Researcher: The target is bacterial uL24, a protein of the large ribosomal subunit, and the starting design is a 65-residue minibinder.

Target sequence: MKIKTGDNVKVLTGKDHGKTGKVTQTLFHEQKQRWFVVVEGLNAMKRHMKPRQRGEKGQVLELSRPVDASNVMVIDPSSKKPTRVGYKKEGSTKKRIAKVSGEYLD

Starting binder: DYSEEELEEIAKEFYSLFPIKSLLGKKGRKKFLKDLVKALRELFKKKKKVTTDDLFEAAEKILKQ

Here is the predicted structure of the unmutated complex.
């Protein structure tokens, strides 16, 4: 998959369309045979947890639902533009590049 | 401290939303959820805000056991 944890991405579809965020997890869905990503703070459900014991601080659960990787684009950190991801072979490995700028993403 | 039922609900929600079923191997759903509830209890003792990343870290540790 082209997208890695730590990348900044722009959401292309849905209620978070146009919003950006950092990818915190990448997930392969075996049944759907598709990659999903979790974007920090987007597609989130927040639950305020009340403690059982009086005097304890309430806690917050923030659960960011995964988004199909095809519905986001990587933001090129050099140009700050959404970009498709390409590859450039360096010896025995391939390194990601931002097609919009030709700069390395790694 | 939170009730076992509340923590089970959170664990089940996480399990249903994220594609971890294929990663369980020999560890069944019931055992995974029990271990995740235990990890959640510890997380809520230490943090004011528990995030998706915290749950993934806990799940990874459980699956590597």
């Amino acid at each position: 998959m082209k997208i890695k944890t730590g990348d900044n991405v722009k959401v292309l579809t849905g209620k978070d369309h146009g919003k950006t965020g950092k990818v915190t997890q990448t997930l392969f869905h075996e049944q759907k045979q598709r990659w999903f990503v979790v974007v920090e703070g987007l597609n989130a459900m927040k639950r305020h947890m009340k403690p059982r014991q009086r005097g304890e601080k309430g806690q917050v659960l923030e659960l960011s639902r995964p988004v199909d990787a095809s519905n986001v684009m990587v933001i090129d950190p050099s140009s700050k533009k959404p970009t498709r991801v390409g590859y450039k072979k360096e010896g025995s490995t391939k390194k990601r590049i931002a097609k919009v700028s030709g700069e390395y993403l790694d | 401290d939170y009730s076992e039922e509340e923590l089970e609900e959170i664990a089940k929600e996480f399990y249903s939303l994220f594609p971890i079923k294929s990663l369980l191997g020999k560890k069944g759903r019931k055992k995974f959820l029990k271990d995740l509830v235990k990890a959640l209890r510890e997380l809520f003792k230490k943090k004011k805000k528990v995030t998706t990343d915290d749950l993934f870290e806990a799940a990874e540790k459980i699956l590597k056991q």

What is the site like?

Modeller: It consists of strands and loops, with exposed hydrophobic side chains among charged ones. A short binder strand pairs with the target strand at Val60 and Glu62, while binder helices cover the nearby surface. All structures and binding changes here are computed, with no measurement to confirm them.

Researcher: Take the best binder so far as the reference for each mutant. Is F14V harmful or helpful?

Modeller: Neither, by prediction, so the starting design remains the reference. Binder Phe14, in the first helix, only grazes target Leu63, as does valine, and binder Leu55 now packs against that leucine. The ring seems to add little here.

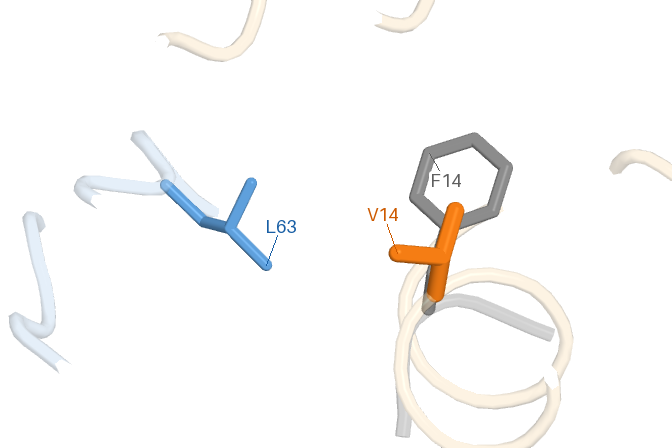
F14V, with the old side chain in gray, the new one in orange and target Leu63 in blue. In every panel, a dashed line is a polar contact in that particular model; the text follows the consensus of the predictions, so the two can differ.

Researcher: Is the mutant with V50P and F56Y worth pursuing for binding?

Modeller: No, it is predicted to bind worse and is dropped. Binder Val50 makes backbone hydrogen bonds with target Val60 and Glu62, while binder Phe56 rests on target Gln25 and Leu27. The mutant cannot be placed reliably. Proline lacks an amide hydrogen and may break the strand pairing, though tyrosine could also contribute.

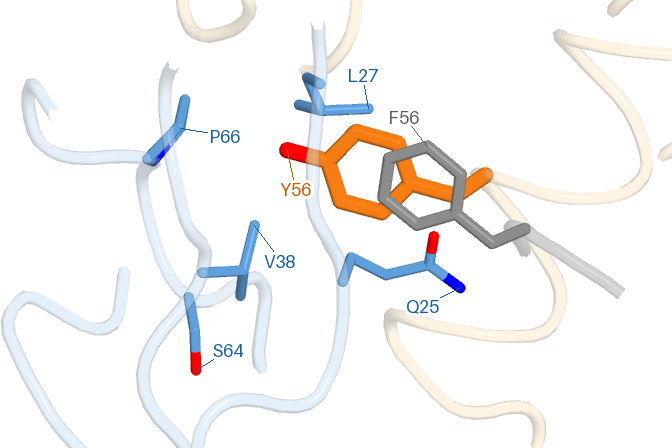
F56Y with target Gln25, Leu27, Val38, Ser64 and Pro66.

Researcher: How would you classify F44W with T52R: enhancing, neutral or detrimental?

Modeller: Detrimental, with a large predicted loss, so the reference stands. Binder Phe44 lies against target Met49 and Gln59, and binder Thr52, in the fourth helix, hydrogen-bonds to the target backbone at Glu62 and Ser64. No dependable arrangement emerges for the mutant. Either larger side chain might crowd the interface, and arginine also removes threonine's hydroxyl.

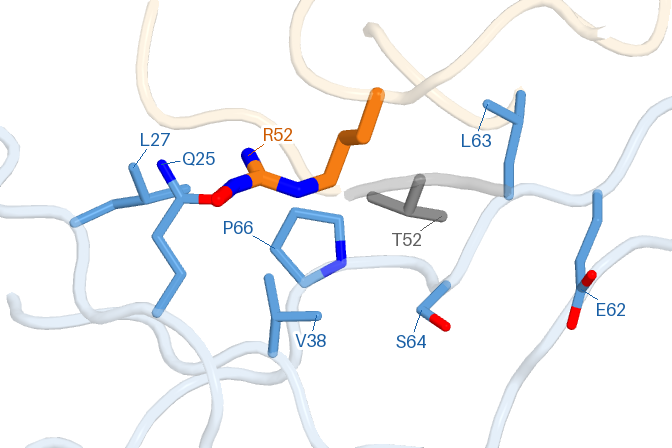
T52R with target residues including Val38, Glu62, Leu63 and Ser64.

Researcher: Do F18V and F56V improve complementarity with the target?

Modeller: No, modelled binding is about the same, and neither is kept. Both binder positions lose target Leu27, but Val18 still meets target Pro66 and Val56 still meets target Gln25. New contacts elsewhere, with target Lys50 and Arg52, may offset the smaller side chains.

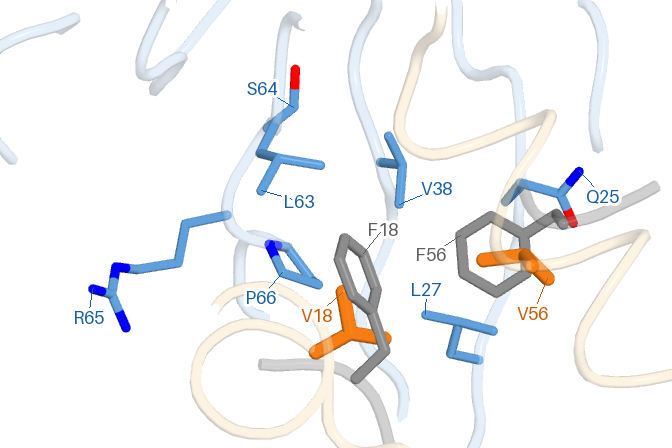
F18V and F56V with target residues including Gln25, Leu27 and Pro66.

Researcher: Is K48F harmful or helpful to the complex?

Modeller: Neither; it is predicted to be roughly neutral and is set aside. This binder loop position keeps its backbone hydrogen bond with target Val60, and the ring adds packing along target Lys57 to Val60. The contacts do not explain why that brings no gain.

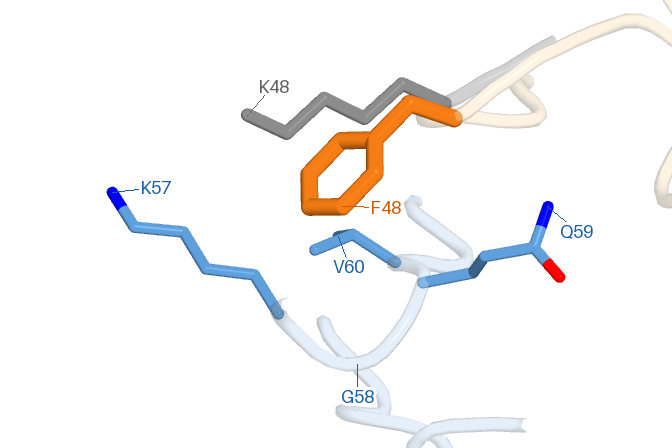
K48F with target Lys57, Gly58, Gln59 and Val60.

Researcher: Is Y2P with F18G harmful or helpful?

Modeller: Apparently neither, as computed, so the reference holds. Binder Pro2 keeps tyrosine's contact with target Met49 but loses target Gln59. Binder Gly18 gives up target Leu27 and Pro66 and only brushes target His29. Both rings seem dispensable, although opposing effects could be cancelling.

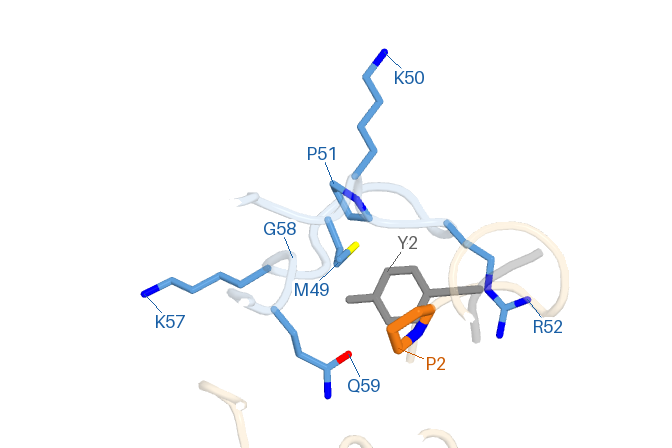
Y2P with target residues including Met49, Arg52 and Gln59.

Researcher: Is Y2V with K48G worth pursuing?

Modeller: Not for binding, which is predicted to stay level, so both are left out. Binder Val2 still packs against target Met49 and Gln59, without tyrosine's hydrogen bond. Binder Gly48 retains the backbone bond to target Val60, which needs no side chain. A few contacts elsewhere disappear at no evident cost.

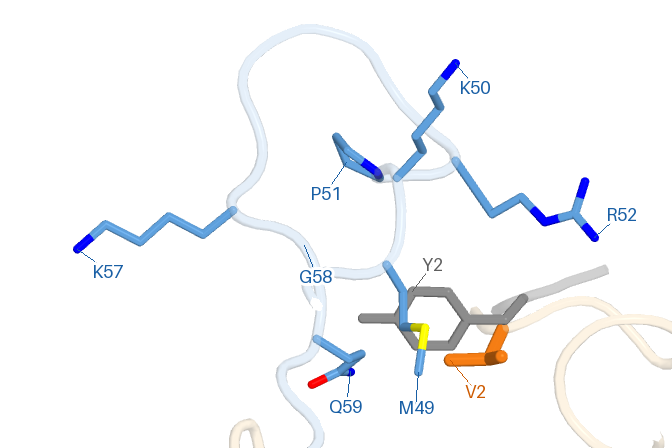
Y2V with target residues including Met49, Lys50 and Gln59.

Researcher: Is K49L with T52L enhancing, neutral or detrimental for affinity?

Modeller: Strongly detrimental in the prediction, and it is discarded. Leucine can supply neither the salt bridge from binder Lys49 to target Glu62 nor the side-chain hydrogen bonds from binder Thr52 to the target backbone. Either loss could matter, but the mutant's placement is too uncertain to show what happens.

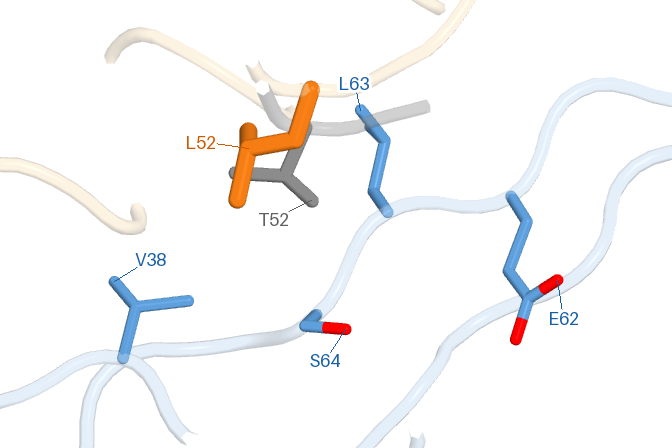
T52L with target Val38, Glu62, Leu63 and Ser64.

Researcher: Does S3V improve the fit at the interface?

Modeller: No, expected binding is essentially unchanged, and serine stays. Binder Ser3, in the opening loop, has no consistent partner, and valine only skims target Arg52, probably burying too little surface to count.

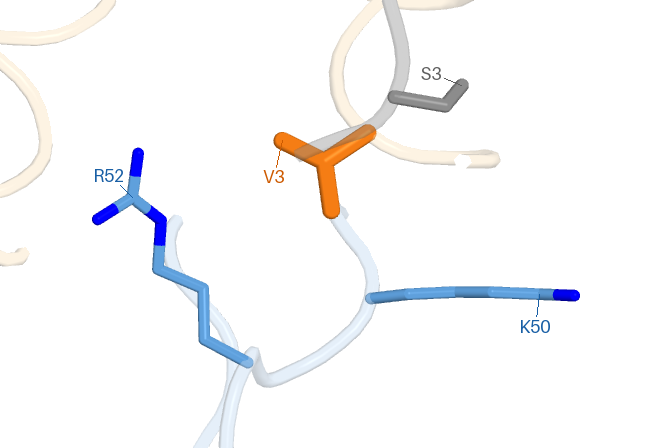
S3V with target Lys50 and Arg52.

Researcher: Does E13Y harm or help the complex?

Modeller: Neither; it is modelled as roughly neutral and is not adopted. Binder Glu13, in the first helix, touches target Met45 and forms a salt bridge with target Arg47. Tyrosine keeps the former and exchanges the latter for packing against target Leu63, plausibly an even trade.

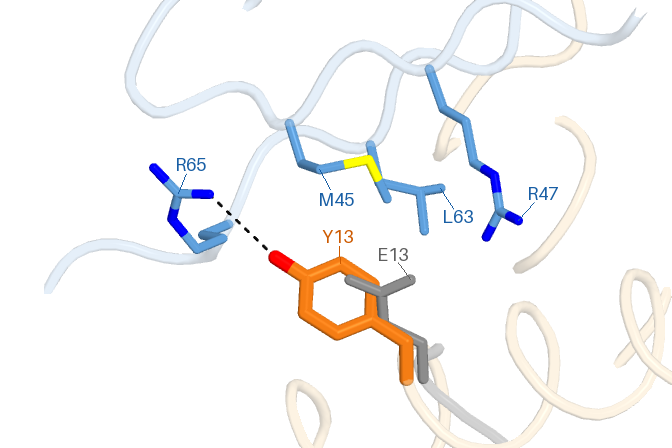
E13Y with target Met45, Arg47, Leu63 and Arg65.

Researcher: Are E13I and P19N together harmful or helpful?

Modeller: Helpful, the prediction suggests, and this mutant becomes the reference. Binder Ile13 loses the salt bridge and only lightly touches target Met45, Arg47 and Leu63. In the following loop, binder Asn19 keeps proline's contact with target His29 but loses target Leu27. Elsewhere, binder Tyr2 gains a hydrogen bond to target Lys50, and binder Phe18 reaches target Ser64. These contacts do not clearly explain the gain, and neither substitution can take the credit alone.

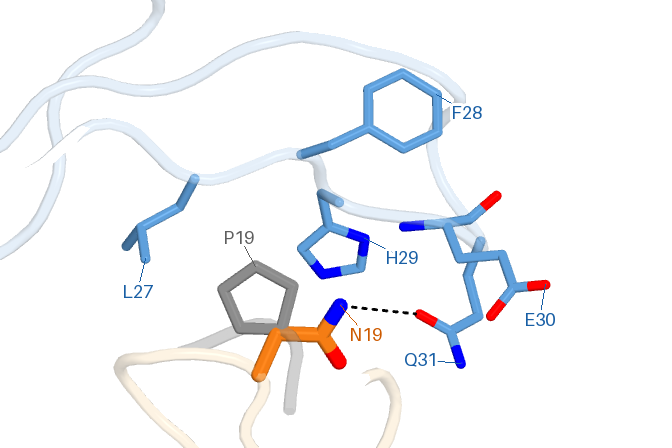
P19N with target Leu27, Phe28, His29, Glu30 and Gln31.

Researcher: Is K48G worth pursuing on this new reference?

Modeller: Not for binding; the prediction hardly moves, so lysine stays. Glycine makes the same backbone hydrogen bond with target Val60, suggesting that the main chain does the work here.

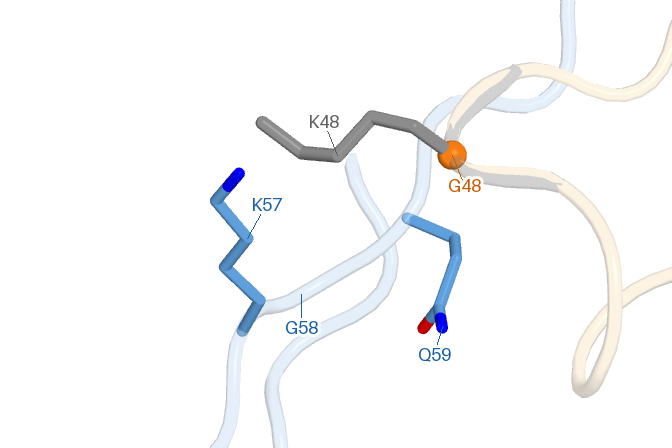
K48G with target Lys57, Gly58 and Gln59.

Researcher: How does D1G with Y2P classify: enhancing, neutral or detrimental?

Modeller: Enhancing for predicted affinity, and both join the reference. The backbone of binder Asp1 bonds to target Arg52, whereas that of Gly1 also reaches target Lys50 and Glu56. Binder Pro2 sheds tyrosine's hydrogen bonds but remains against target Met49. Flexible glycine beside rigid proline may help the terminus settle onto the target loop, although their contributions are not separated.

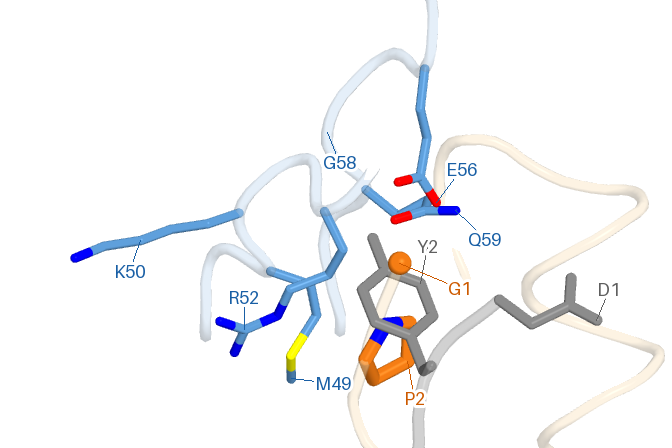
D1G and Y2P with target residues including Met49, Lys50, Arg52 and Glu56.

Researcher: Does F18M improve complementarity?

Modeller: No, computed binding is much the same, and binder Phe18 remains. Methionine preserves the packing against target Leu27 and Pro66 while losing target Val38. That fits the tolerance seen when valine or glycine occupies this position in double mutants.

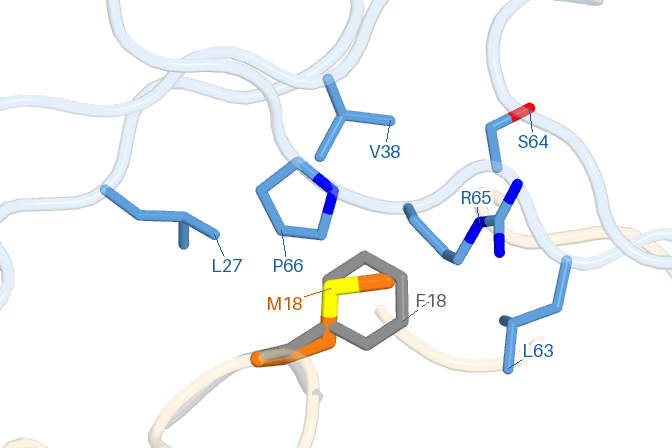
F18M with target residues including Leu27, Val38 and Pro66.

Researcher: Is P2H with V50F harmful or helpful to the complex?

Modeller: Harmful, by a wide predicted margin, so neither is retained. In the reference, binder Pro2 sits on target Met49 and binder Val50 on target Leu61. The mutant has no trustworthy bound structure. Since binder position 2 accepts several side chains, a bulky ring disturbing the paired strands is the likelier cause, but that is an inference.

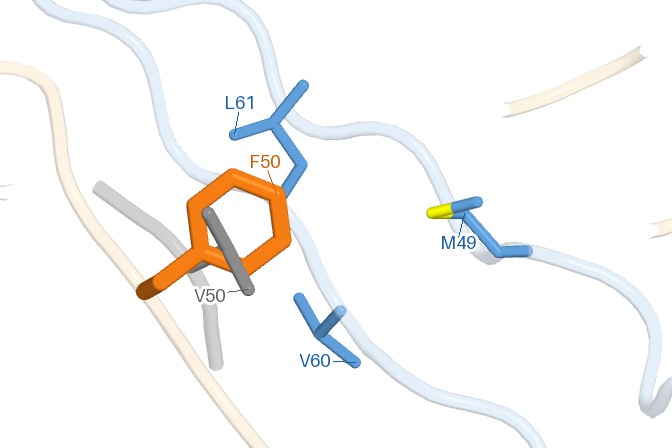
V50F with target Met49, Val60 and Leu61.

Researcher: With the binder's altered terminus in place, is K48G harmful or helpful?

Modeller: Neither, according to the prediction, and the reference is unchanged. The backbone link to target Val60 again survives removal of the side chain.

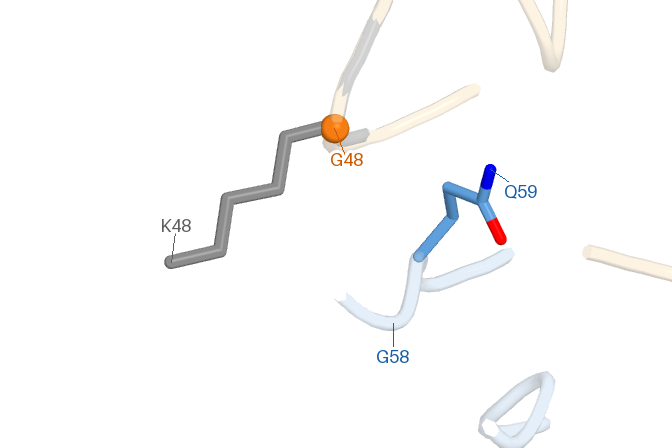
K48G with target Gly58 and Gln59.

Researcher: Is the L17M mutant worth pursuing for binding?

Modeller: Yes, it is predicted to bind better and becomes the reference. Binder Leu17, in the first helix, packs against target Arg65, and methionine extends that to target Met45 and Leu63. Its longer, unbranched side chain probably fits this hydrophobic patch more closely. Nearby, binder Ile13 also settles against target Met45.

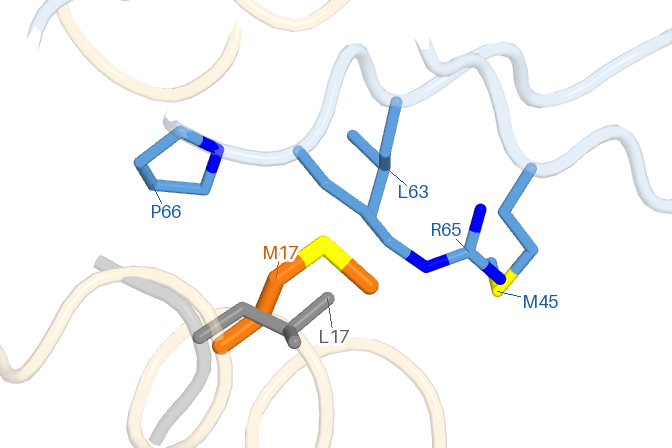
L17M with target Met45, Leu63, Arg65 and Pro66.

Researcher: Alongside binder Met17, is K48G enhancing, neutral or detrimental?

Modeller: Neutral, as modelled, so it is not carried forward. The backbone bond with target Val60 persists. Binder Asp53 no longer sits close to the like charge of target Glu40, but that brings no apparent benefit.

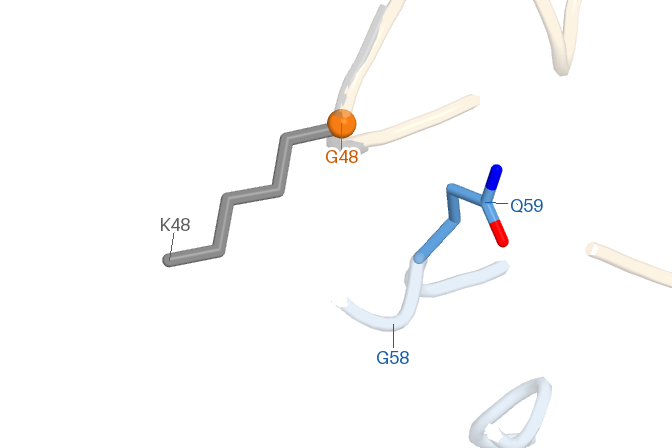
K48G with target Gly58 and Gln59.

Researcher: Which design is best overall?

Modeller: The one carrying D1G, Y2P, E13I, L17M and P19N. It is predicted to bind far better than the start, and its interface is modelled with confidence.

Final binder: GPSEEELEEIAKIFYSMFNIKSLLGKKGRKKFLKDLVKALRELFKKKKKVTTDDLFEAAEKILKQ

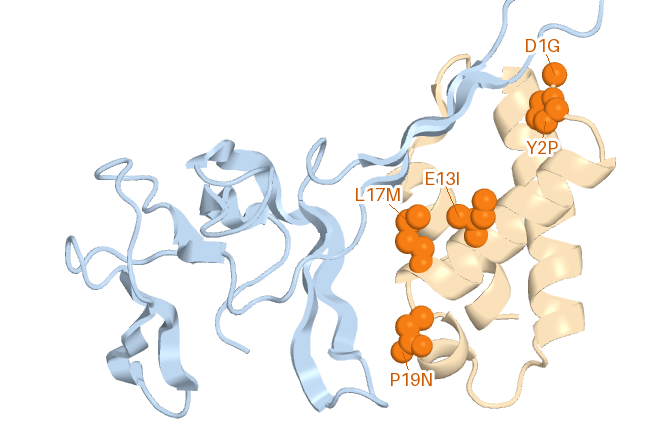
The whole final complex, with the target in pale blue, the binder in pale orange and side chains that differ from the start as orange spheres.

Researcher: What does this target want from a binder?

Modeller: The predictions favor preserving the backbone pairing of binder positions 48, 50 and 52 with target Val60 and Glu62. Position 48 accepts very different side chains. The others appear to suit a compact valine at 50, against target Leu61, and threonine at 52, whose hydroxyl reaches the target backbone. Proline or phenylalanine at 50 and arginine or leucine at 52 are best avoided, though each appears only alongside another substitution. For that reason, it is also prudent to keep binder Phe44 against target Met49, and binder Lys49 paired with target Glu62.

Around that core, the predictions favor a flexible hydrophobic side chain at binder position 17, where methionine spans target Met45, Leu63 and Arg65. They also favor two binder pairs: Gly1 with Pro2, and Ile13 with Asn19. Binder positions 3, 14 and 18 look tolerant, and adding an aromatic ring at 13 or 48 brings new packing without better predicted binding.